How does an antibody grip a mostly helical patch where greasy side chains sit among acids and bases? Covering the nonpolar surface also strips water from the charged groups nearby, so shape and charge pose a joint problem. Here the patch belongs to a YCII-related domain-containing protein from Kazachstania, and the binder is an antibody Fv.

Target sequence: MTEWCVVVMDKPGAERKKYGSLHVTGIKPIIKAGILLSGGQINDESNPPKAVGSHLQIRADTKQDVVEMLQNDPFSRYGVWDIDNAIIYRLDCVYRERLDLTL

Starting Fv: VH: EVKLLESGPGLVQPSQTLSLTCTVSGFSIKDWQVSWVRQPPGKGLEWIAAIDHEDKKSYNSALKSRLSINRDTSKSQVFLKMNSLQTEDTAIYFCTRLNKLQLTIYWGPGTMVTVSS VL: DIQMTQSPPSLSASLGDKVTITCQASQDIRLFAAWYQQKPGKAPRQLIRYMEFPMLGTPSRFSGSGSGRDFSFSISNVASEDIASYYCLQLYGNWTFGAGTKLEIK

Every structure and every verdict on binding below comes from computation, not from experiment. Residues are numbered sequentially along each chain, with no antibody numbering scheme. H: marks the heavy chain and L: the light chain, while target residues have no prefix. Each design is made from, and compared with, the best one so far, called the parent.

Q: H:N99, in CDR-H3, rests against E68. What does H:N99Q do?

A: Predicted binding is improved, and this design becomes the parent. Glutamine still lies against E68, so the contacts offer no clear explanation, though the extra methylene may let the amide settle more comfortably.

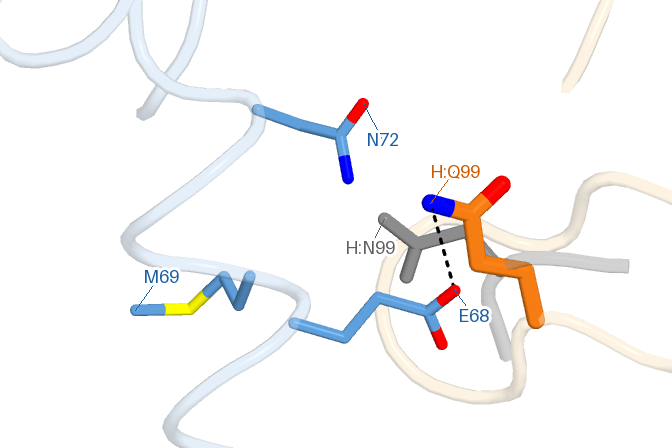
H:N99Q near E68, M69 and N72, with the old side chain gray, the new one orange and target residues blue. In every panel, a dashed line is a polar contact in that particular model; the text counts only contacts that most of the models share.

Q: H:K100 forms a salt bridge with D61, H:L101 touches I35, A60, D65 and M69, and L:Y50 covers P29, I30, A33 and I35. How do H:K100L, H:L101Y and L:Y50L fare together?

A: The design is a far poorer predicted binder, with no reliable placement on the target. Losing a charge pair while reshaping two nonpolar contacts is probably too much, but no single change can be blamed.

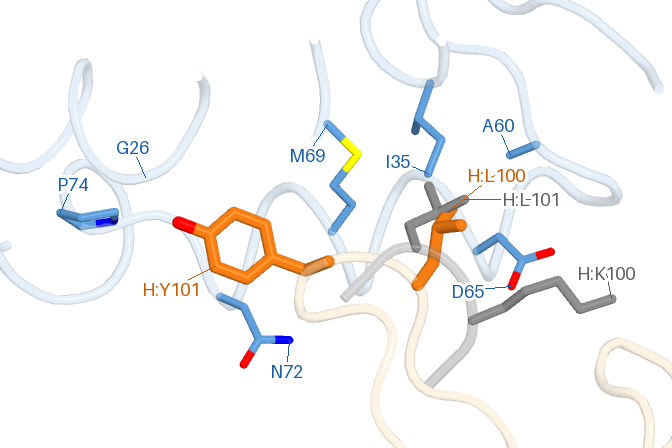
H:L101Y and H:K100L, with target residues including I35, A60, D65 and M69.

Q: H:H53 touches T62, L:E52 pairs with K32, and L:Y50 lies across the P29 to I35 stretch. What follows from H:H53Q, L:Y50L and L:E52Q?

A: Predicted binding is greatly reduced, and the complex becomes uncertain. Glutamine lacks the charge that attracts K32 and leucine lacks tyrosine's broad face; either could contribute, as could the loss of histidine.

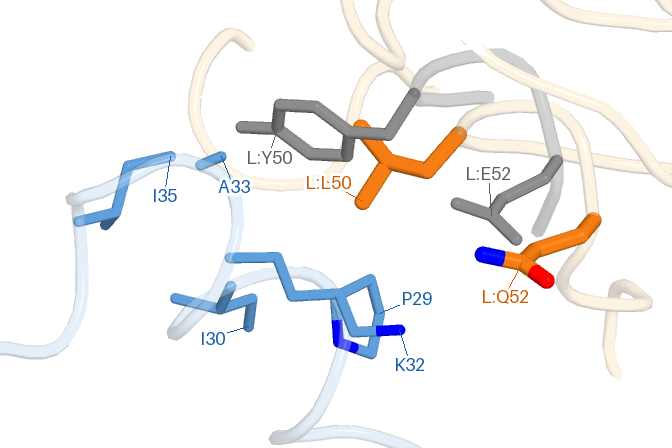
L:Y50L and L:E52Q beside P29, I30, K32, A33 and I35.

Q: H:R97 is salt-bridged to E68, H:L101 sits by A60 and M69, and L:F53 leans on K28, P29 and K32. What about H:R97D, H:L101A and L:F53I?

A: The set is predicted to be strongly deleterious, and no trustworthy binding mode emerges. Aspartate could repel E68, while the smaller side chains would cover less nonpolar surface.

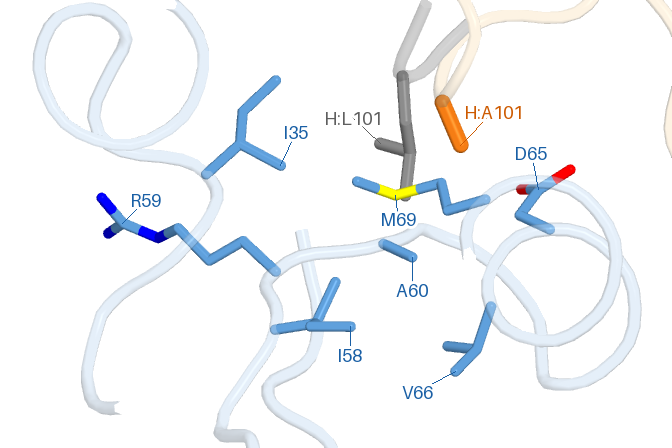
H:L101A among I35, I58, A60, D65, V66 and M69.

Q: H:D31 touches Q64, H:H53 touches T62, and H:L101 spans I35, A60, D65 and M69. How does the combination H:D31E, H:H53S and H:L101M compare?

A: It is a poorer predicted binder. The glutamate and serine make no lasting contact, and methionine keeps only D65 and M69. H:K100 gains a salt bridge to D65 and a backbone hydrogen bond to E68, apparently too little to compensate.

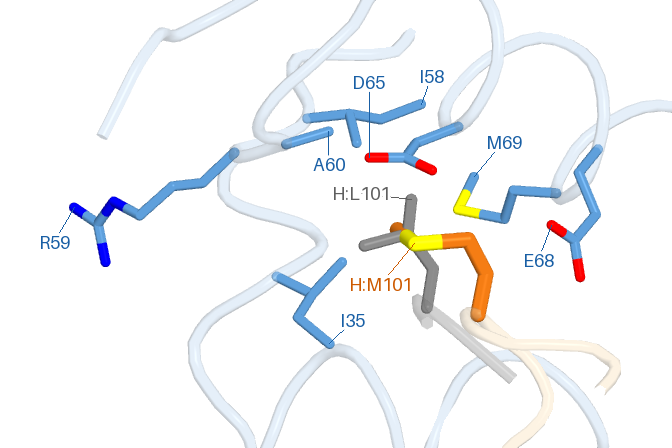
H:L101M near I35, A60, D65, E68 and M69.

Q: And H:L101M alone, replacing the leucine that meets I35, A60, D65 and M69?

A: Predicted binding is sharply reduced, with no dependable docked structure. Greasiness alone seems insufficient here, and a flexible, unbranched chain may fit poorly. Why the previous combination suffers less is unclear.

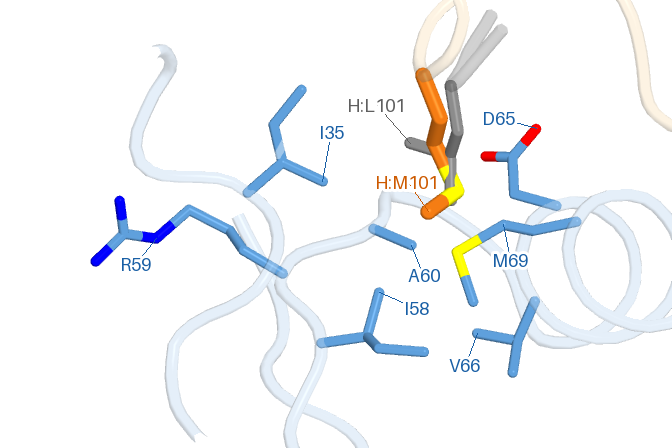
H:L101M alongside I35, I58, A60, D65, V66 and M69.

Q: L:E52, in CDR-L2, makes a salt bridge with K32. What is the effect of L:E52G?

A: The change is predicted to be deleterious. Glycine has no side chain to meet K32, and L:Y50 slips off I35, although H:H53 gains D61 and L:F32 settles against A33. The missing charge pair is the likeliest cause.

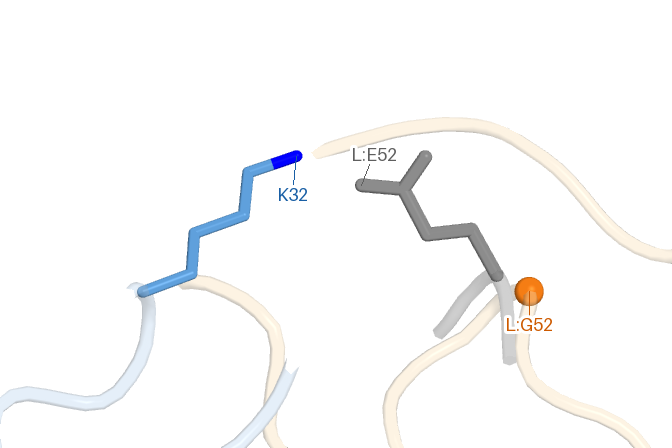
L:E52G opposite K32.

Q: Framework residue L:R49 grazes G26 and P29, L:F53 contacts K28, P29 and K32, and L:L56 brushes R77. What comes of L:R49H, L:F53M and L:L56Y?

A: Predicted binding is essentially unchanged, so the parent stays. Histidine falls out of contact and methionine keeps only P29, while tyrosine rests on R77 and hydrogen-bonds to Y78. Elsewhere, H:Q99 and H:Q102 gain hydrogen bonds and L:R30 loses one. Gains and losses seem to cancel.

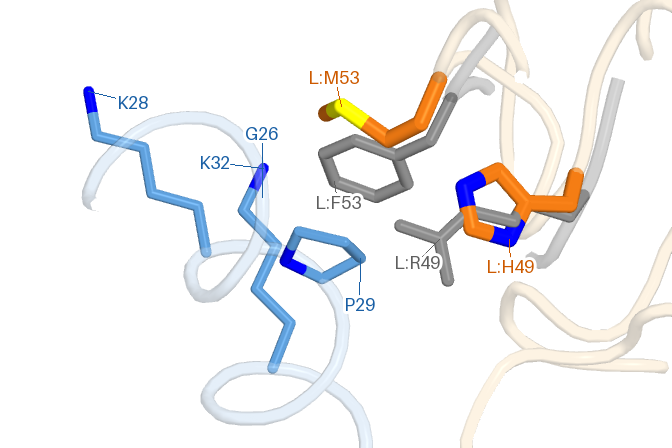
L:F53M and L:R49H by G26, K28, P29 and K32.

Q: H:K100 pairs with D61, L:E52 pairs with K32, and L:Y50 covers P29, I30, A33 and I35. Where do H:K100Y, L:Y50N and L:E52Q lead?

A: They give a much poorer predicted binder whose position cannot be trusted. Both salt bridges lose a charged partner and a small amide replaces the ring, so the damage may well be shared.

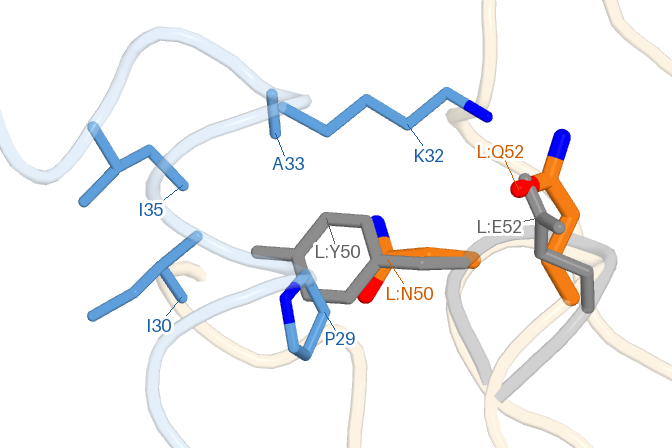
L:Y50N and L:E52Q laid onto the parent's pose, near P29, I30, K32, A33 and I35.

Q: L:F32, in CDR-L1, only skims A33. What happens with L:F32Y?

A: Predicted binding is reduced. Tyrosine skims A33 just as lightly, and L:Y50 loses I35. The added hydroxyl may crowd its neighbours, but the contacts say little about why.

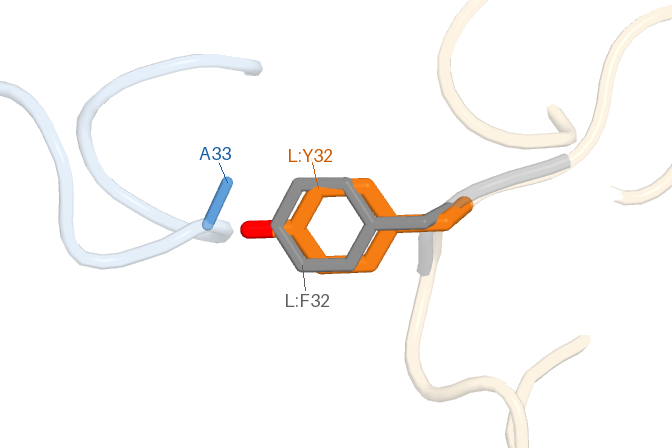
L:F32Y next to A33.

Q: H:R97, at the base of CDR-H3, forms a salt bridge with E68. How does H:R97F fare?

A: This design is a poorer predicted binder. Phenylalanine finds no stable partner on the target, which suggests that bulk cannot replace a positive charge opposite E68.

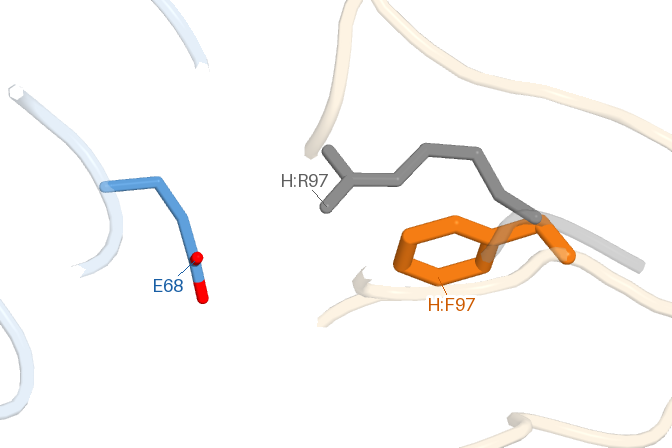
H:R97F facing E68.

Q: H:W32 lies along Q64, D65 and E68, H:D52 has no regular target contact, and H:L101 meets I35, A60, D65 and M69. What do H:W32F, H:D52W and H:L101I do?

A: Together they are predicted to be beneficial, and all pass into the new parent. Isoleucine keeps leucine's contacts and adds I30, I58 and V66. Phenylalanine holds only Q64, the new tryptophan stays clear of the target, and the H:D31 backbone gains a hydrogen bond to T62. Isoleucine's branching plausibly suits this nonpolar pocket, though its share of the gain is not isolated.

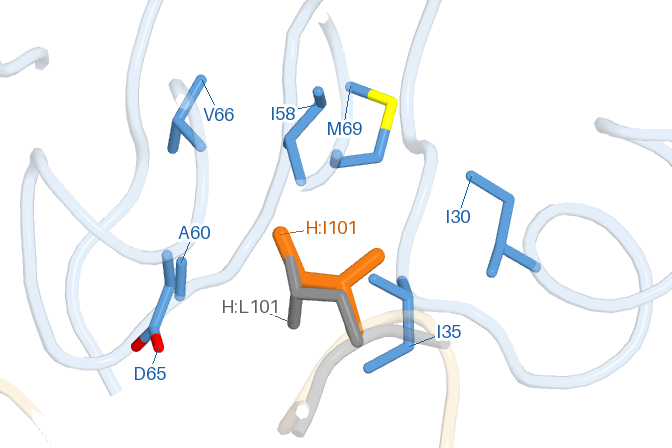
H:L101I amid I30, I35, I58, A60, D65, V66 and M69.

Q: L:R30 hydrogen-bonds to the backbone of A33, L:E52 pairs with K32, and L:F53 rests on P29 and K32. What results from L:R30L, L:E52D and L:F53L?

A: Predicted binding is greatly reduced. Both polar links vanish, and L:L53 merely brushes P29. Aspartate keeps the charge but may be too short to reach K32, and leucine's side chain cannot donate arginine's hydrogen bond.

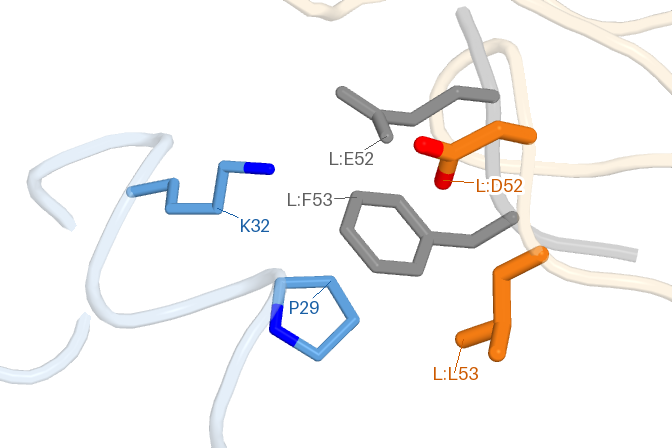
L:F53L and L:E52D near P29 and K32.

Q: H:D31 touches Q64 and bonds to T62 through its backbone, while H:I29 and H:D55 make no persistent target contact. What about H:I29L, H:D31G and H:D55G?

A: The result is a better predicted binder and the next parent. H:G31 gives up Q64 but keeps the T62 bond, and the other two positions remain off the target. H:Q99 and the H:K100 backbone gain hydrogen bonds to D65, while H:I101 loses I35. Removing acids near an acidic surface may help, as may altered loop shape, but the changes cannot be credited separately.

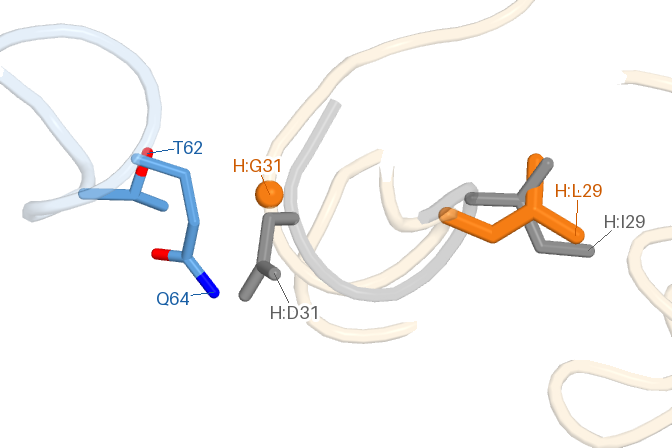
H:D31G and H:I29L with T62 and Q64.

Q: H:Y106, in CDR-H3, hydrogen-bonds to E68. What is the effect of H:Y106H?

A: The change is predicted to be roughly neutral and is not kept. The shorter histidine only grazes E68, so this bond seems dispensable, perhaps because H:R97 already engages that acid.

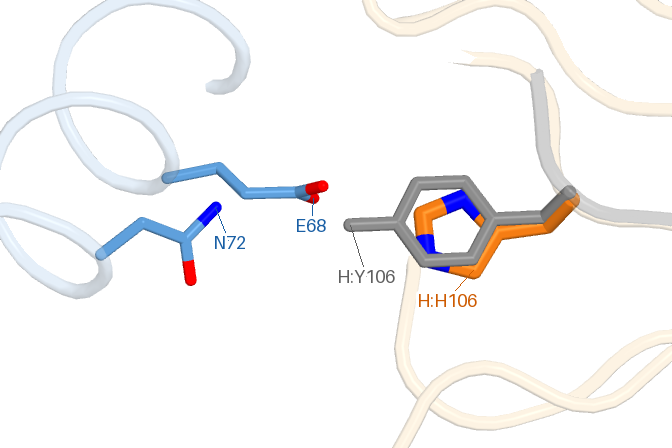
H:Y106H close to E68 and N72.

Q: In the present parent, H:F32 lies along Q64, D65 and E68. How does H:F32H compare?

A: Predicted binding is reduced. Histidine retains only Q64, and the new hydrogen bonds from H:Q99 and H:K100 to D65 disappear. A smaller, more polar ring may support CDR-H3 less well than phenylalanine does.

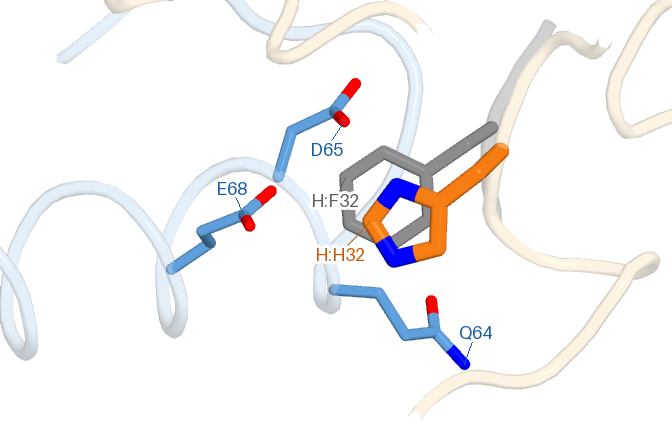
H:F32H against Q64, D65 and E68.

Q: H:R97 still pairs with E68. What does H:R97V do?

A: It is predicted to be strongly deleterious. Valine does not reach the target, and the H:G31 bond to T62, the H:F32 contact with D65 and the H:Q99 bond to the D65 backbone all go. As with phenylalanine, the lost charge probably matters, and arginine may also brace the neighbouring loops.

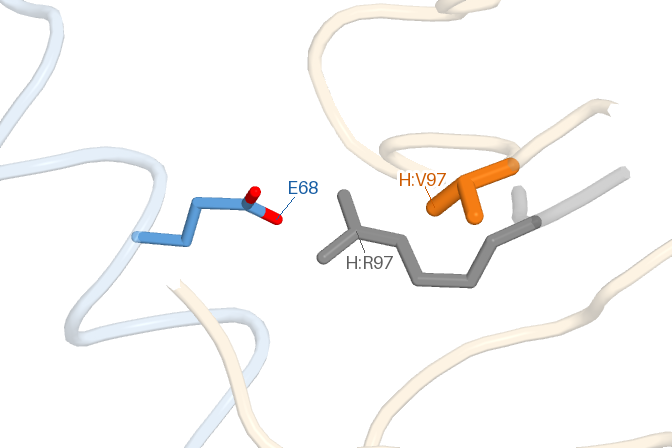
H:R97V across from E68.

The best design overall carries H:I29L, H:D31G, H:W32F, H:D52W, H:D55G, H:N99Q and H:L101I, with the light chain untouched. It is a far better predicted binder than the starting Fv, and its interface is modelled with confidence.

Final Fv: VH: EVKLLESGPGLVQPSQTLSLTCTVSGFSLKGFQVSWVRQPPGKGLEWIAAIWHEGKKSYNSALKSRLSINRDTSKSQVFLKMNSLQTEDTAIYFCTRLQKIQLTIYWGPGTMVTVSS VL: DIQMTQSPPSLSASLGDKVTITCQASQDIRLFAAWYQQKPGKAPRQLIRYMEFPMLGTPSRFSGSGSGRDFSFSISNVASEDIASYYCLQLYGNWTFGAGTKLEIK

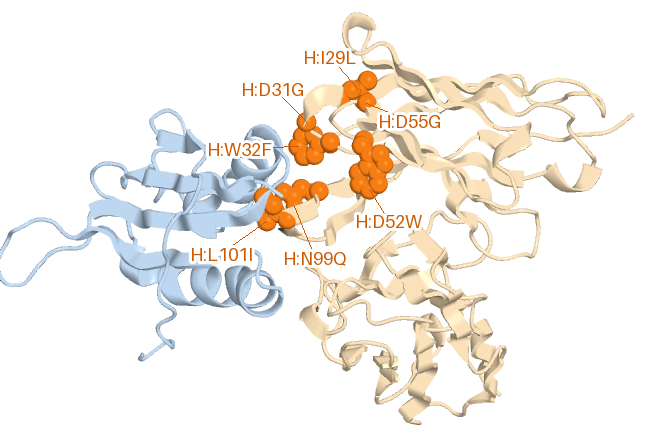
The whole final complex, with the target pale blue, the binder pale orange and side chains that differ from the start as orange spheres.

What does this target want from a binder? The predictions favor a branched nonpolar side chain at H:101, with isoleucine reaching I30, I58, A60, V66 and M69. Along the acidic helix, they favor arginine at H:97 for E68, glutamine at H:99 for D65 and E68, and phenylalanine over histidine at H:32. Position H:31 can hold T62 by its backbone alone, and H:106 tolerates histidine.

On the other helix, they favor glutamate at L:52 opposite K32. The best design also keeps H:K100 against D61, L:R30 bonded to A33, and the rings of L:Y50 and L:F53 over P29, though these positions are only ever changed in combination. The predictions argue against methionine at H:101, tyrosine at L:32, and stripping the charge from H:97 or L:52.